Side-chain edits in a nanobody designed against an amidase domain-containing protein

The starting design is a 124-residue nanobody that sits mainly along one helix of its target, an amidase domain-containing protein from leotiomyceta.

Target sequence, possibly a single domain: MKLSYLLSFFLASLTVASPVANINAPDDVRLSVRTTTQDTAEYKAAIAAHGHLKKDKYYYFTLEWPLGAKVGDSDKETDAELRMLQQELGFAHVGVVVGQVTETESGKGKNKKLKRDFKATLYHMTKKNVHPGDTEFKSRNYSADAKHLRYRGETSKKKAEAAKNVGKEYVKDHAIYQINGNNCADFAGAVLKVLK

Starting design: QVQLQESGGGLVQAGGSLRLSCATSTHLFGNYFLAWFRQAPGKEREFVAVLRWDGSITDYANSVKNRFTISRDNAKNTVYLQMNSLKPEDTAVYYCAAFKFVYVGGTIKLYTNWGQGTQVTVSS

Folding the sequences together gives this model.
Amino acid sequence: MKLSYLLSFFLASLTVASPVANINAPDDVRLSVRTTTQDTAEYKAAIAAHGHLKKDKYYYFTLEWPLGAKVGDSDKETDAELRMLQQELGFAHVGVVVGQVTETESGKGKNKKLKRDFKATLYHMTKKNVHPGDTEFKSRNYSADAKHLRYRGETSKKKAEAAKNVGKEYVKDHAIYQINGNNCADFAGAVLKVLK
Amino acid sequence: QVQLQESGGGLVQAGGSLRLSCATSTHLFGNYFLAWFRQAPGKEREFVAVLRWDGSITDYANSVKNRFTISRDNAKNTVYLQMNSLKPEDTAVYYCAAFKFVYVGGTIKLYTNWGQGTQVTVSS
């Protein structure tokens, strides 16, 4: 199983330049045997966080906002206890990214192309910037950017599909943001438990 | 239990400088945060500056950046706030506070101790 993942991964990489033939035939033969691979930014970010991802498998990560990044309303200074928590955790905010590695073929024969992608959703909980500091569930398609993915494991399709509802119910049950026991990391922990 | 005692407050002219001290009653471990807060009349208490005792972290409120410096003397168990270029709006009671995060079963808890405060008055 892990060997077949690795083999499948390497086969998707066979789009590298044509085999060097000591044939200097110019026109050749560059070659219906080559398959061109395109990796999306999301796939590249996921592979950078964990070097061996298999087609059709589901994986989950934490996504960390770097210290100093703005989260939510940028007009107000972050309160002191939250700033100390961010320093203690080593990031400004955290969410959970879960999704599927996919490969999509297009073209035929010598024009065959393989697109490798990581189709994932980001779940996180934010604090509203108004009294009493209500929690808000956030869900959106994952897009690769400057935030840092950290690999957490492989999961199943069923668990990945359950993660959204687990996150929504968490926020419903934990309506007020609290440094002690109901911050963004506590939300992430609750979602990670379902994915494990 | 950390006990905190502030000193060094007083009256100062605008543009002047003042140094606050906060002595602690016990050894501080590297994982403590030591902070200054202030409260002006009719306003909520606001963050001023913080350091982590091991020296790994220092942070300031935007309103005091480049004018105030927080520092520590490990041998004296004392944290300082050097306040330069003081303005009338810096007038407040200044409080020292100690914070400690403790991890219990994957849950983070924050423990806090406050000093009694010292008055700073900046006259125009």
């Amino acid at each position: 199983m892990k060997l077949s993942y690795l083999l499948s991964f390497f086969l998707a990489s066979l789009t590298v330049a044509s085999p060097v033939a000591n044939i200097n035939a110019p026109d050749d033969v560059r070659l219906s045997v080559r398959t061109t691979t395109q990796d999306t930014a999301e796939y590249k970010a996921a592979i950078a966080a964990h070097g061996h991802l298999k087609k059709d498998k589901y994986y989950y990560f934490t996504l960390e906002w770097p210290l100093g990044a703005k989260v939510g309303d940028s007009d107000k200074e972050t309160d002191a206890e939250l700033r100390m928590l961010q320093q203690e955790l080593g990031f400004a905010h955290v969410g959970v990214v879960v999704g599927q590695v996919t490969e999509t073929e297009s073209g035929k024969g010598k024009n065959k192309k393989l697109k490798r992608d990581f189709k994932a959703t980001l779940y996180h909980m934010t604090k509203k910037n108004v009294h009493p500091g209500d929690t808000e569930f956030k869900s959106r398609n994952y897009s690769a950017d400057a935030k840092h993915l950290r690999y957490r494991g492989e999961t199943s399709k069923k668990k990945a599909e359950a993660a959204k509802n687990v996150g929504k119910e968490y926020v419903k049950d934990h309506a007020i943001y609290q440094i002690n026991g109901n911050n963004c990391a506590d939300f992430a922990g609750a979602v990670l438990k379902v994915l494990k | 239990q950390v006990q905190l005692q502030e000193s060094g407050g007083g009256l100062v002219q605008a543009g002047g400088s003042l140094r606050l001290s906060c002595a602690t009653s016990t050894h501080l471990f590297g994982n403590y945060f030591l902070a200054w807060f202030r409260q002006a009349p009719g306003k909520e208490r606001e963050f001023v500056a913080v350091l982590r005792w091991d020296g790994s972290i220092t942070d300031y409120a935007n309103s005091v950046k480049n004018r105030f410096t927080i520092s520590r003397d490990n041998a004296k168990n004392t944290v300082y706030l050097q306040m330069n270029s003081l303005k009338p709006e810096d007038t407040a009671v200044y409080y020292c506070a100690a914070f400690k995060f403790v991890y219990v079963g994957g849950t983070i808890k924050l423990y806090t101790n406050w000093g009694q405060g010292t008055q700073v008055t900046v006259s125009s």

Numbering is sequential along each chain and follows no antibody scheme. Every structure and outcome here reflects a computer prediction, not an experiment.

The target helix presents nonpolar Ala80, Met84 and Leu85 among polar Glu81, Arg83, Gln87 and Glu88. The binder surrounds Met84 with Phe33 of CDR1, Val50 of CDR2, and Phe99 and Phe101 of CDR3, while its framework residues Phe37 and Phe47 cover Ala80. Binder Arg52 and Asp59 form salt bridges with target Glu88 and Arg83, respectively, and binder Leu110 reaches a target loop at Ile179 and Asn180. Each round edits the current lead, initially this design.

1. The first round applies F33D+D59Y+I108L, where Phe33 lies against target Met84, Gln87 and Glu88, Asp59 pairs with target Arg83, and Ile108 touches target Leu85. The combination is expected to hurt badly. No reliable binding position emerges, possibly because aspartate puts negative charge near Glu88 while tyrosine gives up a salt bridge.

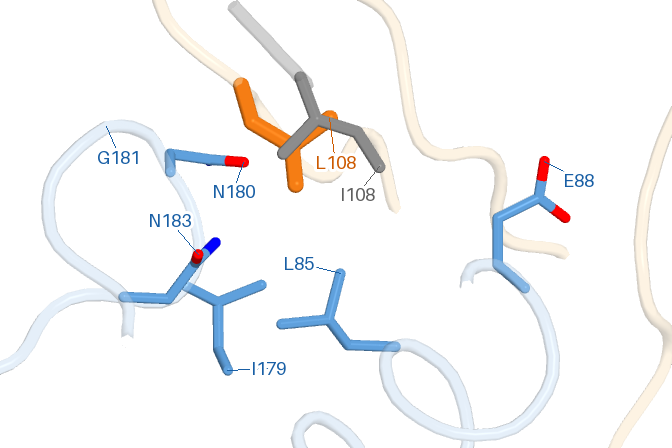
I108L overlaid on the earlier pose, with the old side chain gray, the new one orange, and target residues including Leu85 and Ile179 blue. In every panel, a dashed line is a polar contact in that particular model; the description keeps to bonds found in a majority of the models.

2. F101H+K109Q replaces Phe101, which covers target Met84, Leu85 and Glu88, and Lys109, which only grazes target Asn180. These edits are expected to hurt greatly. The nanobody can no longer be placed with confidence, and the smaller, more polar histidine may be a poor cover for the nonpolar patch.

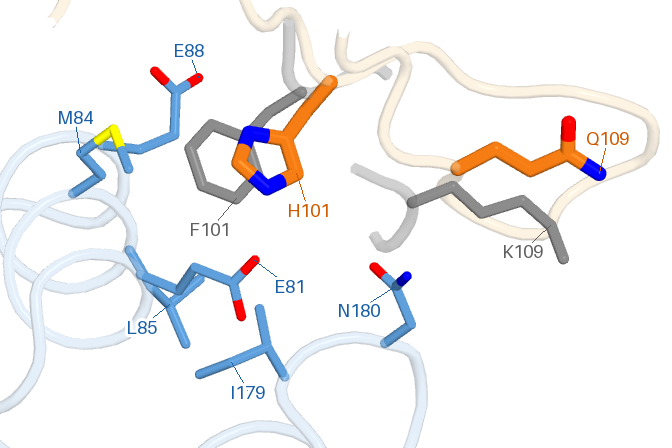
F101H+K109Q laid onto the earlier pose, near target Met84, Leu85, Glu88 and Asn180.

3. In F33N+Y103L, the outgoing Phe33 contacts target Met84, Gln87 and Glu88, and Tyr103 leans on that same glutamate. The pair is expected to hurt severely. With no dependable pose to inspect, one inference is that asparagine offers too little nonpolar surface to the helix.

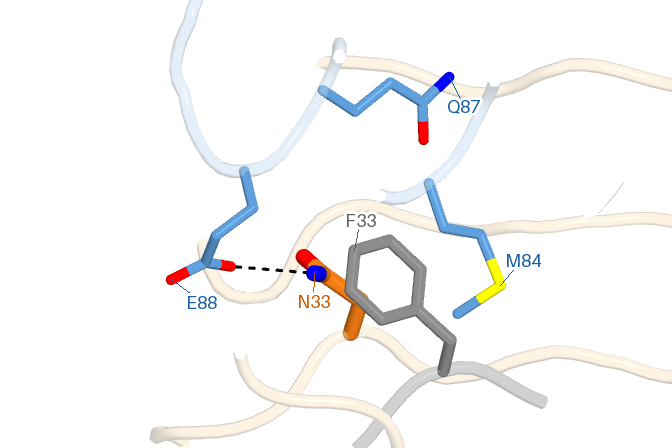
F33N beside target Met84, Gln87 and Glu88.

4. R52I+I108L+L110I changes Arg52, the salt-bridge partner of target Glu88, and Ile108, which rests on target Leu85. It also changes Leu110, which touches target Glu81 and Ile179 and has a backbone hydrogen bond to Asn180. Together the edits are expected to hurt a great deal. The placement becomes uncertain, and since leucine and isoleucine differ only in branching, shape may matter here alongside the lost charge.

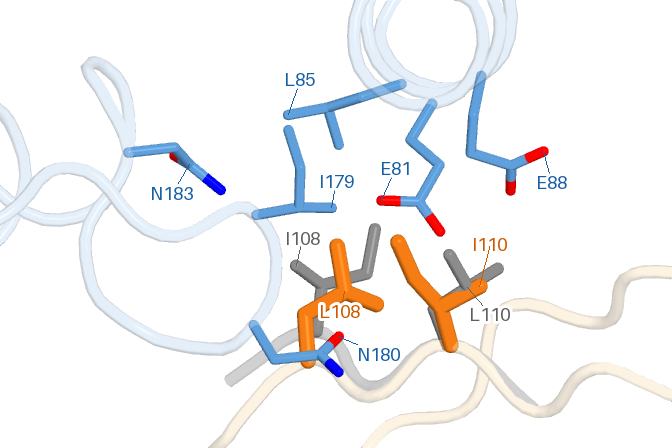
I108L+L110I on the earlier pose, with target Glu81, Leu85, Ile179 and Asn180.

5. F33W+D59N+F101L replaces Phe33 and Phe101, both against target Met84 and Glu88, along with Asp59 opposite target Arg83. This set is expected to hurt heavily. It yields no trustworthy pose, perhaps because resizing the side chains around Met84 spoils their fit while asparagine removes a charge pair.

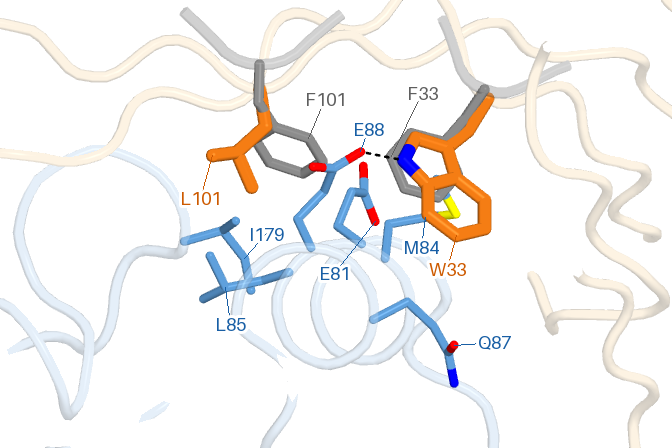
F33W+F101L around target Met84, Leu85, Gln87 and Glu88.

6. F33M+Y103H+I108V alters Phe33 on target Met84, Gln87 and Glu88, Tyr103 on target Glu88, and Ile108 on target Leu85. The edits are expected to help, and the variant becomes the current lead. Met33 lies against Gln87 and Glu88, His103 keeps the Glu88 contact and adds a hydrogen bond, and Val108 still touches Leu85. The new bond or the easier fit of smaller side chains may be responsible, but no single edit can be credited.

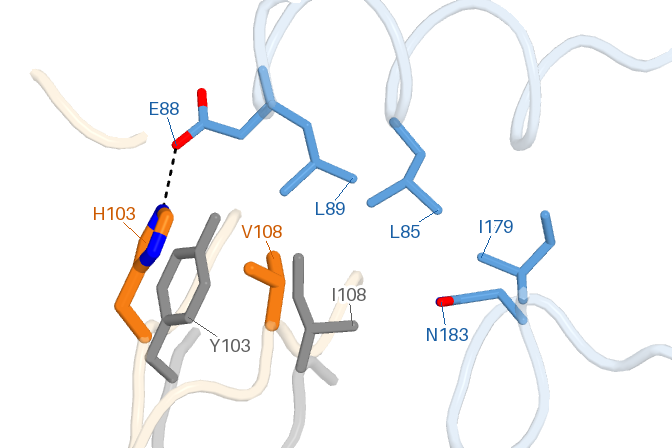
Y103H+I108V near target Leu85, Glu88 and Leu89.

7. Next comes V50T+D59V+L110E. In the current lead, Val50 touches target Met84, Asp59 hydrogen-bonds to target Gln87, and Leu110 meets target Glu81, Ile179 and Asn180. The changes are expected to hurt sharply. No clear pose results; plausibly the new glutamate is repelled by Glu81 and suits the nonpolar Ile179 poorly.

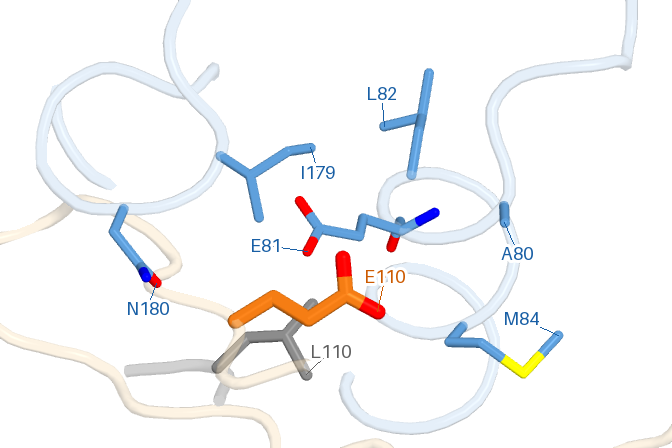
L110E superimposed on the earlier pose, beside target Glu81, Ile179 and Asn180.

8. F99Y+L110F edits Phe99, which sits against target Glu81 and Met84, and Leu110, which spans target Glu81, Ile179 and Asn180. This pair is expected to help, and both edits join the current lead. Tyr99 retains the old contacts and hydrogen-bonds to Glu81, while Phe110 keeps the backbone bond and extends its packing to Asn180. The pose shifts: binder Met33 trades target Gln87 for Met84, binder Phe47 leaves target Arg83 and takes over from Phe37 on target Ala80, and binder Thr107 hydrogen-bonds to target Asp186. The added bonds and fuller coverage of the loop may both contribute.

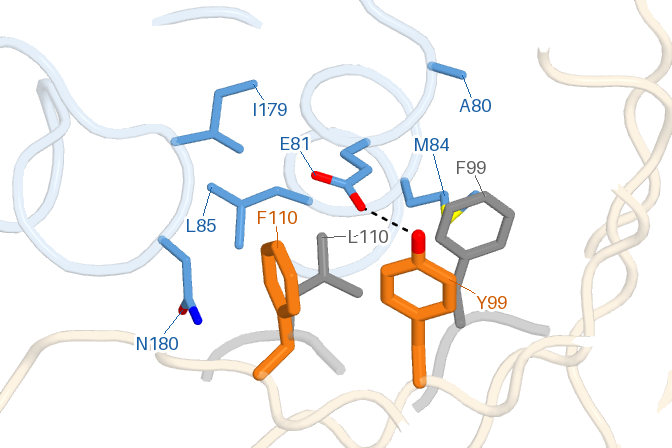
F99Y+L110F with target Glu81, Met84, Ile179 and Asn180.

9. V108I+F110L restores two starting residues, replacing Val108, now against target Leu85, Glu88 and Leu89, and Phe110, against target Glu81, Ile179 and Asn180. The reversion is expected to hurt greatly. The binder has no convincing placement, although these residues both made contacts at the start, which suggests that their fit depends on the surrounding edits.

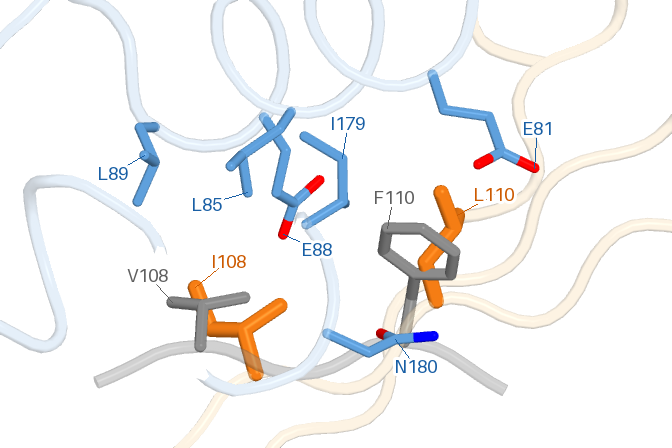
V108I+F110L near target Glu81, Leu85, Leu89 and Ile179.

10. With R52Y+F101W, tyrosine replaces the arginine paired with target Glu88, and tryptophan replaces the ring over target Met84, Leu85 and Glu88. Making both changes is expected to hurt badly. The pose is unresolved, and bulky rings crowding the helix near Glu88 are one possible cause.

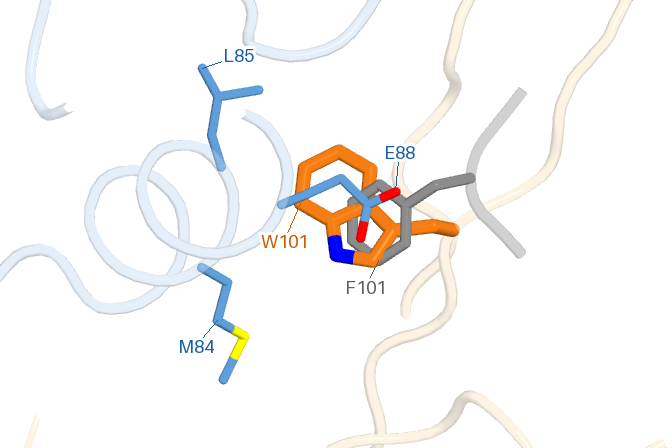
F101W beside target Met84, Leu85 and Glu88.

11. Y99K+G106S+F110Y changes Tyr99 on target Glu81 and Met84, Gly106, which has no consistent contact, and Phe110 on target Glu81, Ile179 and Asn180. The set is expected to hurt severely. No credible pose remains. Lysine could in principle pair with Glu81, but it may be unable to replace the ring's packing.

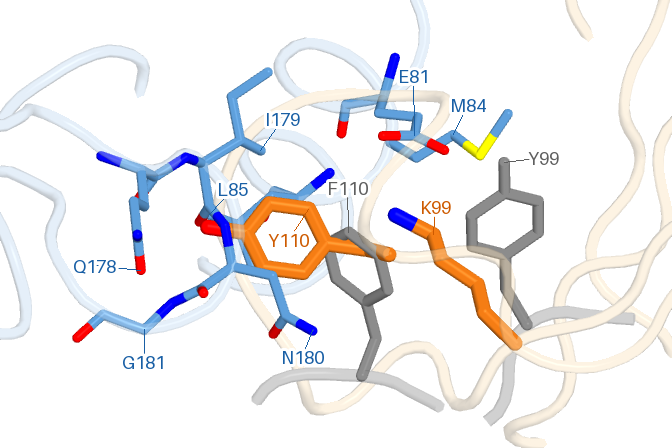
Y99K+F110Y overlaid on the earlier pose, with target Glu81, Met84, Ile179 and Asn180.

12. Y99M+F110Y replaces the tyrosine hydrogen-bonded to target Glu81 and the phenylalanine against target Glu81, Ile179 and Asn180. These edits are expected to hurt by a wide margin. Both new side chains keep their predecessors' packing partners, but position 99 loses its hydrogen bond. In a shifted pose, binder Thr107 leaves target Asp186 and binder Phe47 leaves target Met84, while binder Ala35, Phe37 and Thr112 reach target Met84, Ala80 and Glu81, respectively. The losses apparently outweigh the gains, though the added hydroxyl at 110 may also carry a cost.

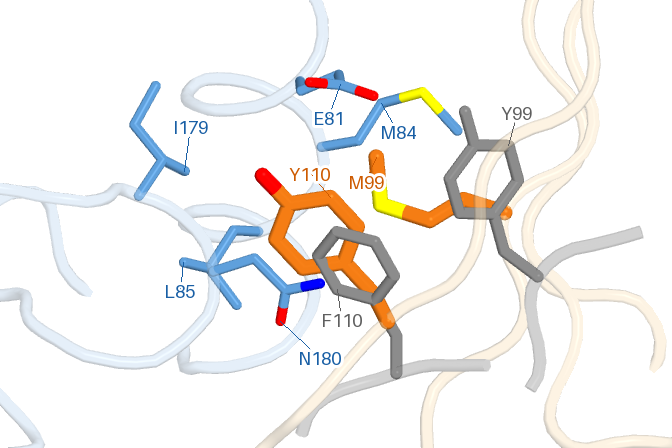
Y99M+F110Y near target Glu81, Met84, Ile179 and Asn180.

13. F101V+G106R substitutes Phe101, over target Met84, Leu85 and Glu88, and Gly106, which lacks a regular partner. The pair is expected to hurt heavily. Placement is unreliable; valine may be too short to cover the patch, and losing glycine may reshape CDR3.

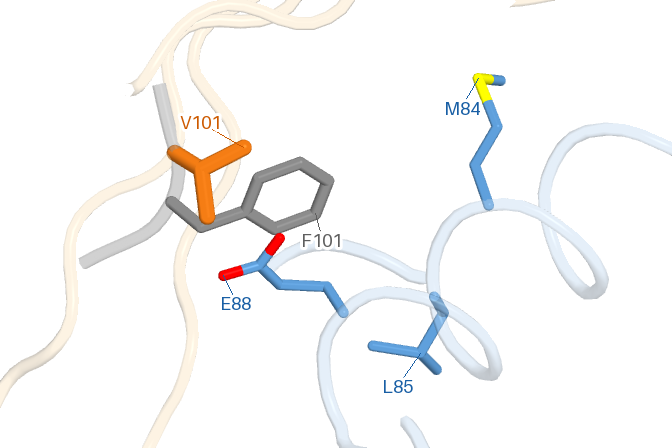
F101V next to target Met84, Leu85 and Glu88.

14. D59Q+F101E+G106Q edits those same two positions along with Asp59, which forms a salt bridge with target Arg83 in the current lead. The combination is expected to hurt greatly. No firm pose is found, and glutamate at 101 probably suits neither the target's nonpolar Met84 and Leu85 nor its acidic Glu88.

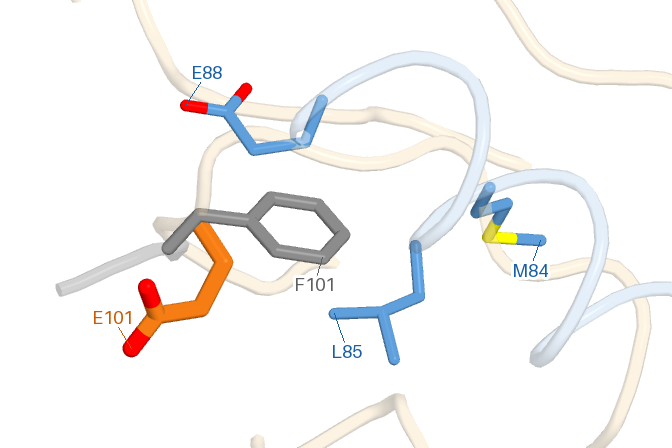
F101E laid onto the earlier pose, beside target Met84, Leu85 and Glu88.

15. V50W+R52S+I57Q changes CDR2, where Val50 touches target Met84, Arg52 pairs with target Glu88, and Ile57 rests on target Gln87. The edits are expected to make little difference, so the current lead stays. Trp50 spans Met84 and Gln87, Gln57 keeps the Gln87 contact, and Ser52 has no lasting partner. Elsewhere, binder Met33 gains Gln87 and binder Phe47 loses Met84. Broader packing may offset the missing salt bridge, or that bridge may contribute little.

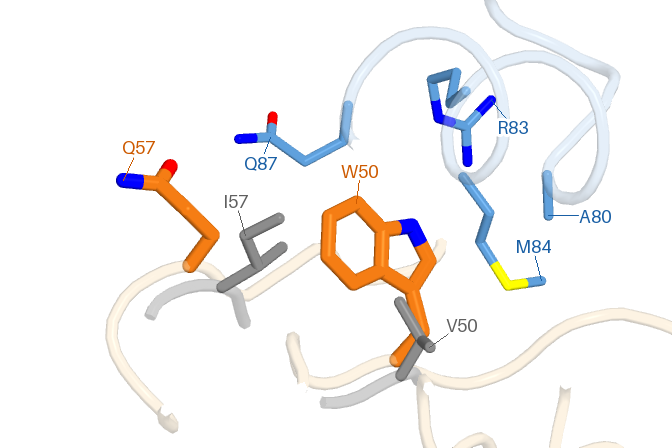
V50W+I57Q with target Ala80, Arg83, Met84 and Gln87.

The best design overall comes from round 8 and carries F33M+F99Y+Y103H+I108V+L110F. It is predicted to be far better than the start, with moderate confidence in the modelled interface.

Final design: QVQLQESGGGLVQAGGSLRLSCATSTHLFGNYMLAWFRQAPGKEREFVAVLRWDGSITDYANSVKNRFTISRDNAKNTVYLQMNSLKPEDTAVYYCAAYKFVHVGGTVKFYTNWGQGTQVTVSS

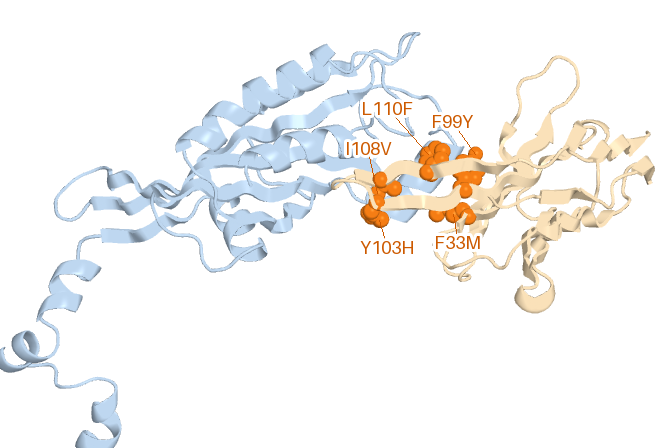
The final complex, with the target pale blue, the binder pale orange, and side chains that differ from the start as orange spheres.

For this target, the predictions favor closely fitted nonpolar cover over Met84 and Leu85, with polar partners around the edge. On the binder, that means phenylalanine at 101, a tyrosine at 99 that both packs and bonds to target Glu81, a compact valine at 108, and phenylalanine at 110 against the target loop. Binder Met33, Phe47 and Val50 complete the cover, while Asp59 and Thr107 meet target Arg83 and Asp186. The Arg52 salt bridge appears dispensable, at least alongside Trp50 and Gln57.

The predictions disfavor acidic side chains at binder positions 33, 101 and 110, near the target's glutamates, as well as tyrosine at 110 and the tested replacements for Phe101, Tyr99 and Asp59. Because every round combines edits, these preferences remain inferences about positions acting together.